Shaping an antibody against a bacterial transhydrogenase

The target is a segment of a bacterial Si-specific NAD(P)(+) transhydrogenase. Its site combines helices, carrying both charged and hydrophobic side chains, with neighbouring loops.

Target sequence: MSYVGATEVELTKSSIPYEVGVARYRELARGQIAGDSYGMLKLLVSTEDLKLLGVHIFGTSATEMVHIGQAVMGCGGSVEYLVDAVFNYPTFSEAYKNAALDVMNKMRALNQFRR

Starting antibody Fv: VH: QVQLVQSGAEVKKPGSSVKVSCKASGGRISTYRISWVRQAPGQGLEWMGWIFSLFDFENYAQKFQGRVIITADESSNTAYMELNSLKSEDTAVYYCAKLSYYPVPSPDSNELEAFNIWGQGTMVTVSS VL: DIVLTQTPLSLPVSLGDQASISCRSSQSLKDSYGTNQLHWYLQKPGQSPKLLIYKASNRQSGVPDRFSGSGSGTDFTLKISRVEAEDLGVYFCSQSLSYRTVTFGAGTKLELK

Co-folded model of the target and the binder:
Amino acid sequence: MSYVGATEVELTKSSIPYEVGVARYRELARGQIAGDSYGMLKLLVSTEDLKLLGVHIFGTSATEMVHIGQAVMGCGGSVEYLVDAVFNYPTFSEAYKNAALDVMNKMRALNQFRR
Amino acid sequence: QVQLVQSGAEVKKPGSSVKVSCKASGGRISTYRISWVRQAPGQGLEWMGWIFSLFDFENYAQKFQGRVIITADESSNTAYMELNSLKSEDTAVYYCAKLSYYPVPSPDSNELEAFNIWGQGTMVTVSS
Amino acid sequence: DIVLTQTPLSLPVSLGDQASISCRSSQSLKDSYGTNQLHWYLQKPGQSPKLLIYKASNRQSGVPDRFSGSGSGTDFTLKISRVEAEDLGVYFCSQSLSYRTVTFGAGTKLELK
């Protein structure tokens, strides 16, 4: 397990509103090639400014992949960047895009409900 | 270099609708949040809403909720703002403005979170 | 919603004067990364607004260095060290902290005495 930023426990204790996006390795071509069906990437995203609050990765290459999230956070990027980004195929780094899309789908649904 | 060009001035009667266009060039409209901002004569700036067309995701200021519809057409690279049930107090210049997120962090990351490009404005006059 | 209060609303100056414009926010404008999401625009007569300062203190490309922005959290200031004729117009502060809303200050008209 590798992570950068906050944990869900920390965010909950601090009453910081967030949404979770998940990508599972079994859904990625590279995860299927590597035989890692249990690996996953989780994004914690602020529901207020769409910034990354945390990135948590289990599985193959987790310690290398977490640096992508760290770089996005260091450059002031939001989950929007990850949705529009082009990642090499097949890599585990595609997990970032899939998790970011999961966040944005949840945010869109939440936004329409709040109307 | 991105440019936003808006449709021409319109004169409308109360109770009708107006649809203003905002055509982008020098970039794809899907990579931007396109906002609509209006300014009544002699008044300040008032944000109406935005669209993020890549996600088919739009959001409206509470004041305009139910009266404004913001859309985008990627094939024509054009955003639209439609304001319904017009009143005389809707007489204003309507601007589209780009608040972009960039797909890659860059020295120009300032464009991600401020309105760095504005359309020329469209005067909409609502009178009997 | 986040309210931005600009002072003064009108600022008469002579050319060459220093000018200082305040923007106060009803809540902190620091995002999740600690970045102040406060921006300054100038609208000259008959023109669209133009971005001057983004994220409290960063000058947009092409903006003269006589413009400077400062402040953090809830209190922000735009300064013009020596006012020139091309600087006349209305200055707006704006916040983009929440992705759901954008708000503007009421504006400060910089005009000749």

All structures and binding effects here are computed and would need testing by experiment. Numbering runs sequentially along each chain. Antibody residues are marked VH or VL, and unmarked residues belong to the target. Each mutant is compared with the parent, the best design so far.

What happens with phenylalanine in place of VH Tyr101 and arginine in place of VL Tyr33? The mutant scores far below the parent, with no reliable pose. VH Tyr101 lies against Glu80 and Asp84, while VL Tyr33 packs against Lys51 and Met73 and hydrogen-bonds to the target backbone. Arginine beside Lys51 may be repelled, though either mutation could be responsible.

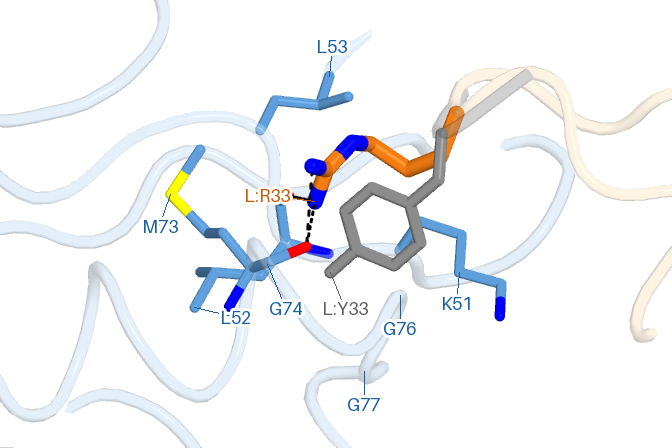
Arginine (orange) in place of VL Tyr33 (gray), with target residues including Lys51, Leu52 and Met73 in blue. Only one of the repeated predictions is pictured each time, with dashes for its possible hydrogen bonds; some don't hold up in repeat predictions, and the text doesn't count them.

How about proline in place of VH Phe55, tryptophan for VH Asp56, arginine for VH Pro103 and isoleucine for VL Arg100? Predicted affinity falls sharply, and the pose becomes uncertain. VH Phe55 covers hydrophobic Val83, Leu101 and Met104, and VL Arg100 forms a salt bridge with Glu48. Losing these probably matters more than replacing the other two, which only graze the target.

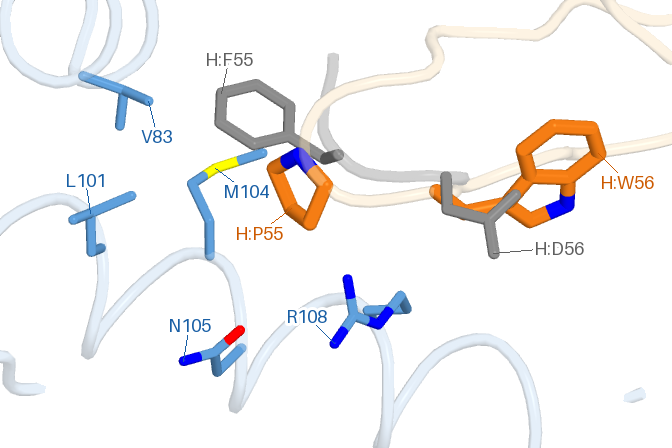
Proline for VH Phe55 and tryptophan for VH Asp56, laid onto the parent's pose near Val83, Leu101 and Arg108.

What follows from proline in place of VH Asp108 and valine in place of VL Leu97? The pair is predicted to be beneficial and becomes the parent. VH Pro108 brushes Cys75, where aspartate had no stable contact, and valine, like leucine, grazes Glu48 and Asp49. VL Asp31 gains packing against Asp49. Proline may stiffen CDR-H3, but these small contacts hardly explain the gain.

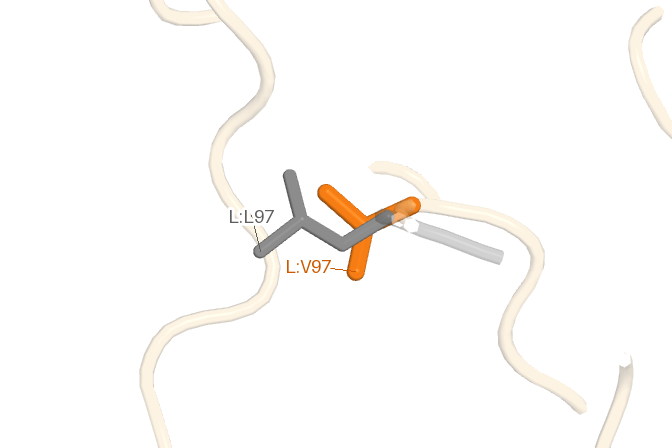
Valine in place of VL Leu97, with no target residue close enough to draw.

Suppose glutamine replaces VH Arg33, isoleucine VH Phe52, lysine VH Ser109 and lysine VL Arg100? This mutant is far inferior by the score, and no dependable pose emerges. Neutral glutamine cannot keep the salt bridge to Glu80, and lysine may not reach both Glu48 and the Thr47 backbone as arginine does. Packing by VH Phe52 on Met104 and VH Ser109 on Cys75 is also at stake.

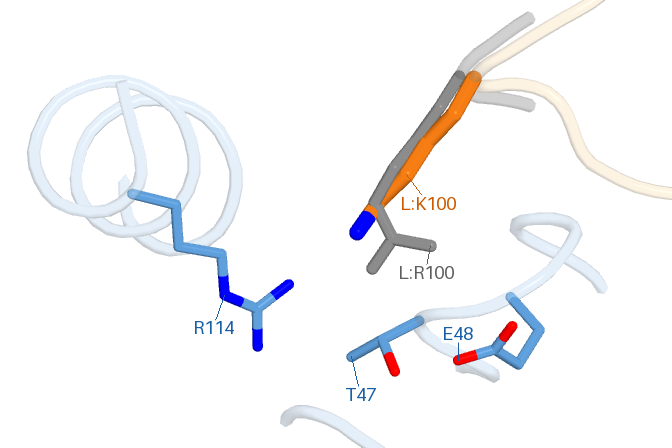
Lysine in place of VL Arg100, near Thr47, Glu48 and Arg114.

And tyrosine in place of VH Phe55, arginine for VH Tyr102 and methionine for VH Pro108? Together they are predicted to be neutral, so the parent stays. Tyrosine keeps Val83 and Leu101 but loses Met104, Asn105 and the backbone hydrogen bond to Arg108. The other positions give up Tyr81 and Cys75. The contacts do not explain why these losses cost so little.

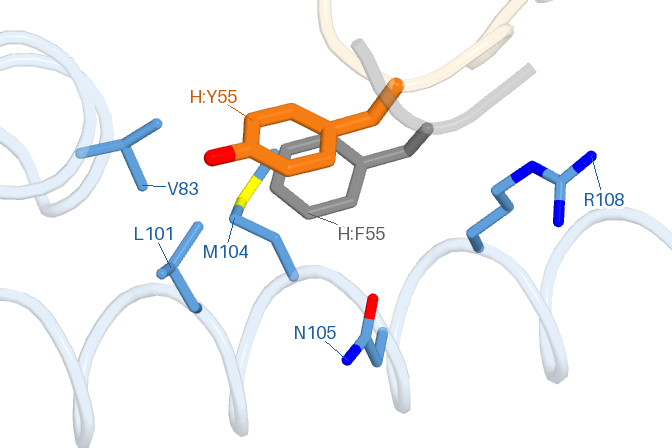
Tyrosine in place of VH Phe55, beside Val83, Leu101 and Met104.

What of asparagine in place of VH Arg33, aspartate for VH Phe55 and histidine for VL Val97? The set is predicted to be highly damaging, leaving no trustworthy pose. The charge that pairs with Glu80 disappears, and a carboxylate replaces the ring on the hydrophobic patch, where shedding water would be costly. VL Val97 has little contact to lose.

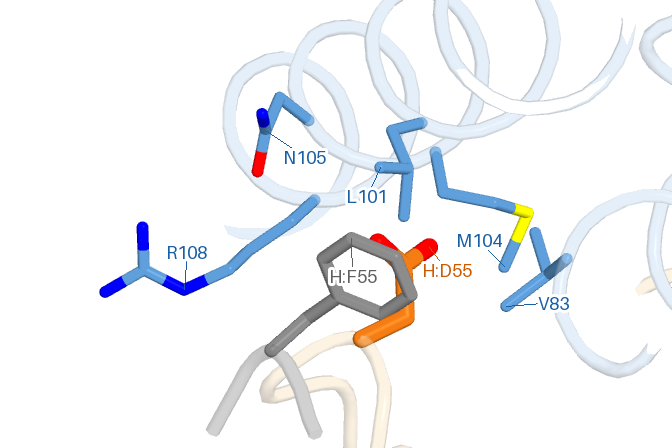
Aspartate for VH Phe55, laid onto the parent's pose near Val83, Leu101 and Met104.

How does leucine in place of VH Phe55 fare, with valine in place of VL Arg100? It scores far below the parent, without a convincing pose. Leucine is hydrophobic but lacks the broad ring that spans Val83 to Met104, and valine cannot pair with Glu48. Either loss might suffice.

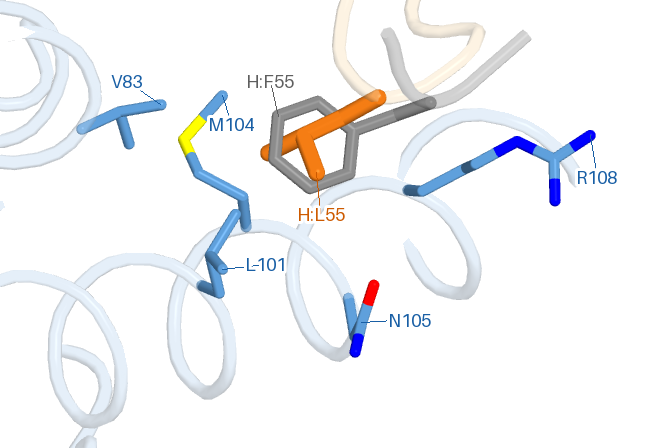
Leucine in place of VH Phe55, near Val83, Leu101 and Met104.

What comes of alanine in place of VH Leu54, serine for VL Asp31 and methionine for VL Tyr99? Predicted affinity drops steeply, and the pose is unresolved. VH Leu54 only skims Val83 and Leu101. The likelier costs are the salt bridge from VL Asp31 to Lys51 and the ring of VL Tyr99 against Leu50 and Met107.

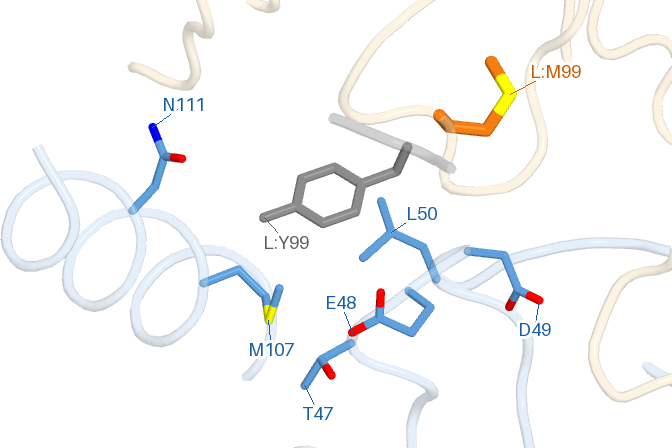
Methionine for VL Tyr99, laid onto the parent's pose near Asp49, Leu50 and Met107.

Now take alanine in place of VH Leu54, asparagine for VL Asp31, phenylalanine for VL Tyr99 and proline for VL Arg100: what results? The mutant is predicted to be strongly deleterious and cannot be placed reliably. Phenylalanine preserves the ring, but the charges facing Lys51 and Glu48 both go, and proline may distort CDR-L3.

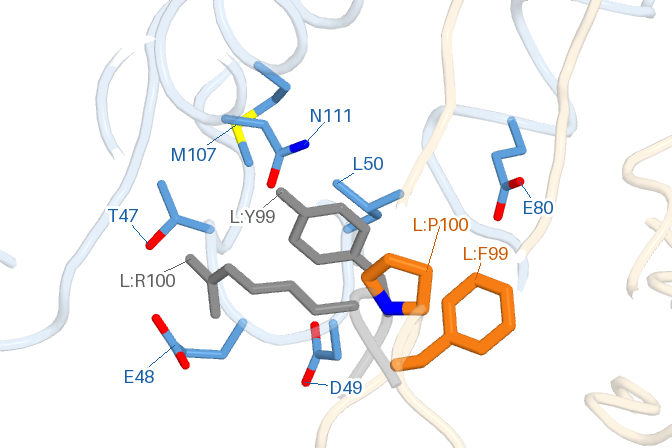
Phenylalanine for VL Tyr99 and proline for VL Arg100, laid onto the parent's pose near Glu48, Leu50 and Met107.

What about asparagine in place of VH Thr31, histidine for VH Ser100 and leucine for VL Tyr99? The result is inferior by the score. Leucine keeps the backbone hydrogen bond with Glu48 and the packing on Leu50 but misses Met107, suggesting that reach matters. Asparagine loosens the contact with Asp84, VH position 100 stays unengaged, and VH Phe52 loses Met104.

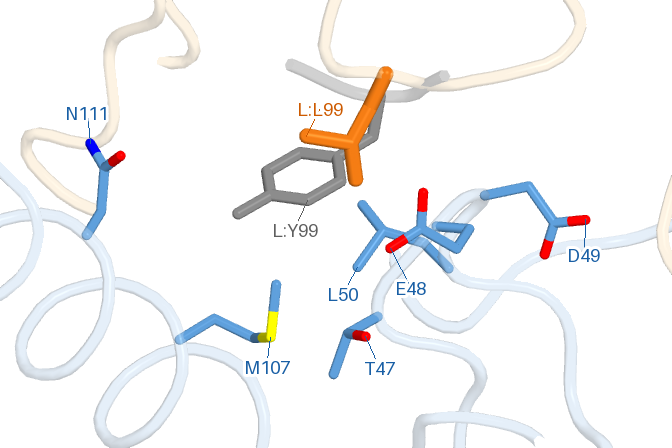
Leucine in place of VL Tyr99, near Glu48, Leu50 and Met107.

Where do phenylalanine in place of VH Tyr32, aspartate for VH Glu58 and lysine for VH Leu99 take us? Predicted affinity rises, and all three are carried forward. The shorter acid keeps the salt bridge to Arg115 while losing the hydrogen bond to Asn111. VH Phe32 now grazes Asp84, and VH Phe52 trades Glu80 for the more hydrophobic Val83. VH Lys99, like leucine, makes no stable contact, though its charge may suit this acidic region.

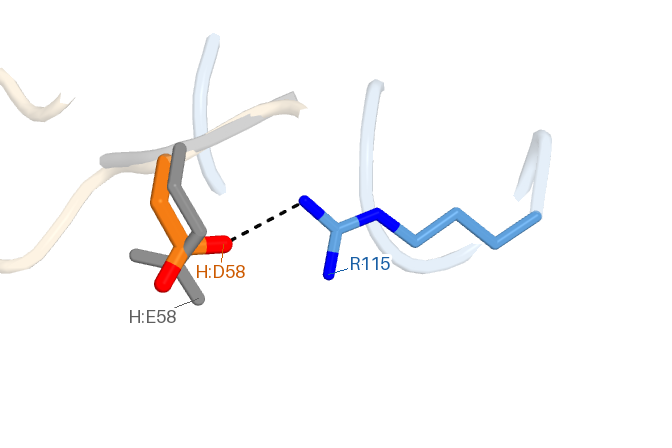
Aspartate in place of VH Glu58, beside Arg115.

What do isoleucine in place of VH Leu54 and glutamine in place of VH Asn59 do? They score below the parent. Isoleucine loses the light touch on Val83 and Leu101, and glutamine brushes Asn111 but no longer Arg115. Such faint contacts explain little; the shape of CDR-H2 may be sensitive.

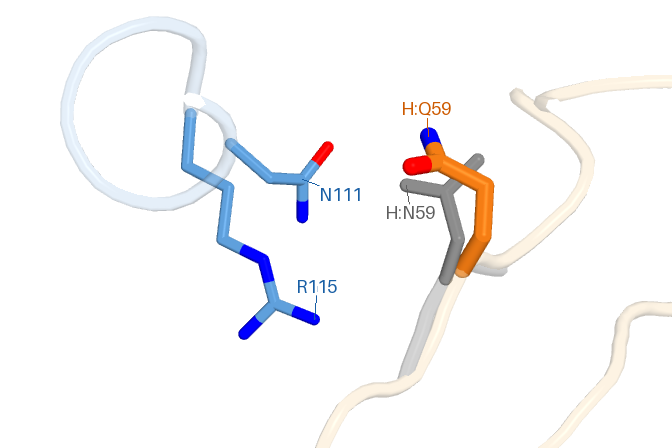
Glutamine in place of VH Asn59, near Asn111 and Arg115.

What if serine replaces VH Glu111, methionine VL Gln37, phenylalanine VL Gln60 and asparagine VL Ser96? The combination is predicted to be advantageous and is the new parent. Glutamate rested against Gly77, whereas VH Ser111 hydrogen-bonds to the backbones of Cys75 and Gly76, and VH Pro103 gains packing on Cys75. A small polar residue plausibly suits this exposed backbone. VL position 37 still only grazes Lys51 and the other two remain out of steady contact, but no mutant isolates the serine.

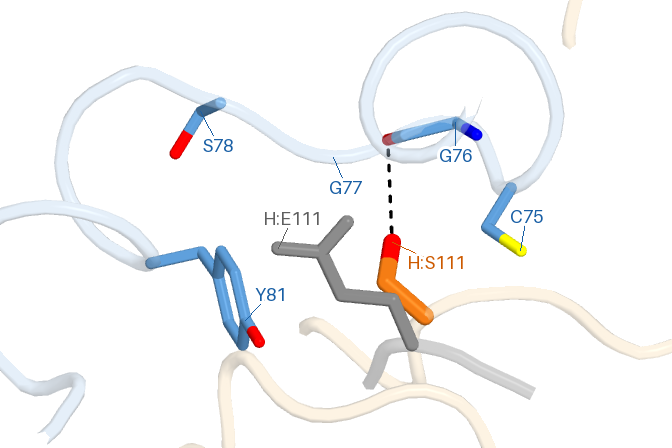
Serine in place of VH Glu111, beside Cys75, Gly76 and Gly77.

How do glycines in place of VH Thr31 and VH Tyr101 fare, with phenylalanine for VL Tyr33? They are predicted to be deleterious. The glycines surrender hydrogen bonds to Asp84 and Glu80. Phenylalanine still packs on Lys51 but, lacking a hydroxyl, cannot bond to the Leu52 and Gly77 backbones. VH Ser111 also loses its hydrogen bonds.

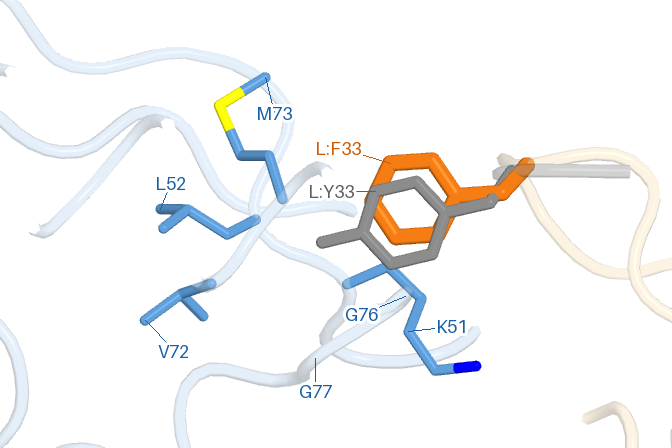
Phenylalanine in place of VL Tyr33, near Lys51, Leu52 and Gly77.

And tyrosines in place of VH Arg33 and VH Phe55, valine for VH Phe57 and phenylalanine for VH Tyr102? This mutant scores far below the parent. Valine retains Arg108 but loses Met104, Met107 and Asn111. The salt bridge from VH Arg33 to Glu80 becomes a hydrogen bond, and VH Phe102 lets go of Asp84. VH Tyr55 keeps most contacts and appeared in a neutral mutant, so the others are likelier culprits.

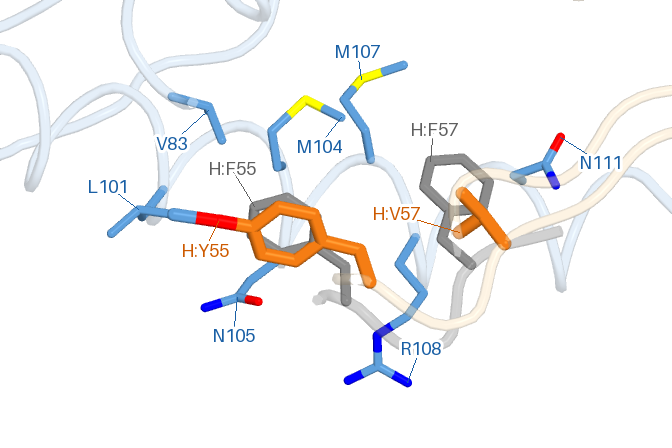
Tyrosine for VH Phe55 and valine for VH Phe57, near Met104, Met107 and Arg108.

The best design scores far above the start, with a confidently predicted interface. It carries VH Phe32, Asp58, Lys99, Pro108 and Ser111, and VL Met37, Phe60, Asn96 and Val97.

Final sequence: VH: QVQLVQSGAEVKKPGSSVKVSCKASGGRISTFRISWVRQAPGQGLEWMGWIFSLFDFDNYAQKFQGRVIITADESSNTAYMELNSLKSEDTAVYYCAKKSYYPVPSPPSNSLEAFNIWGQGTMVTVSS VL: DIVLTQTPLSLPVSLGDQASISCRSSQSLKDSYGTNMLHWYLQKPGQSPKLLIYKASNRFSGVPDRFSGSGSGTDFTLKISRVEAEDLGVYFCSQNVSYRTVTFGAGTKLELK

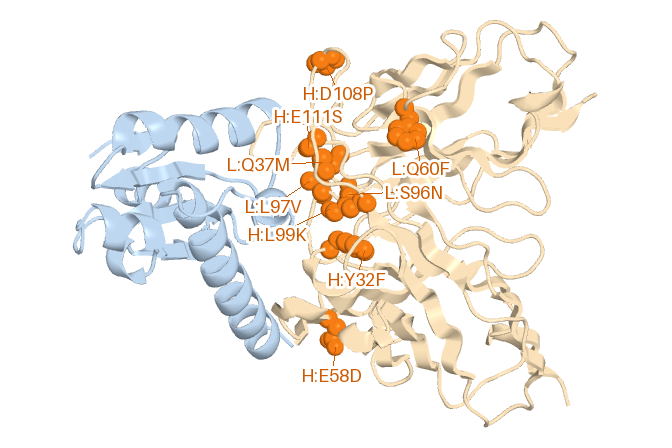
The final complex, with the target pale blue, the antibody pale orange and changed side chains as orange spheres.

What, then, does this target want? The predictions favor aromatic rings at VH 52, 55 and 57 over the patch formed by Val83, Leu101, Met104 and Met107, with VL Tyr99 bridging Leu50 and Met107. They favor complementary charges: VH Arg33 and, in the final model, VH Lys99 at Glu80; VL Arg100 at Glu48; VL Asp31 and VH Glu113 at Lys51; and VH Asp58 at Arg115. Hydroxyl-bearing residues serve the remaining polar groups, with VH Thr31, Tyr101 and Tyr102 at Glu80 and Asp84, and VL Tyr33 and VH Ser111 along the backbone from Cys75 to Gly77.

The predictions argue against shrinking those rings, putting charge on the hydrophobic patch, or removing paired charges and bonded hydroxyls. Because every mutant combines several mutations, each of these preferences remains an inference.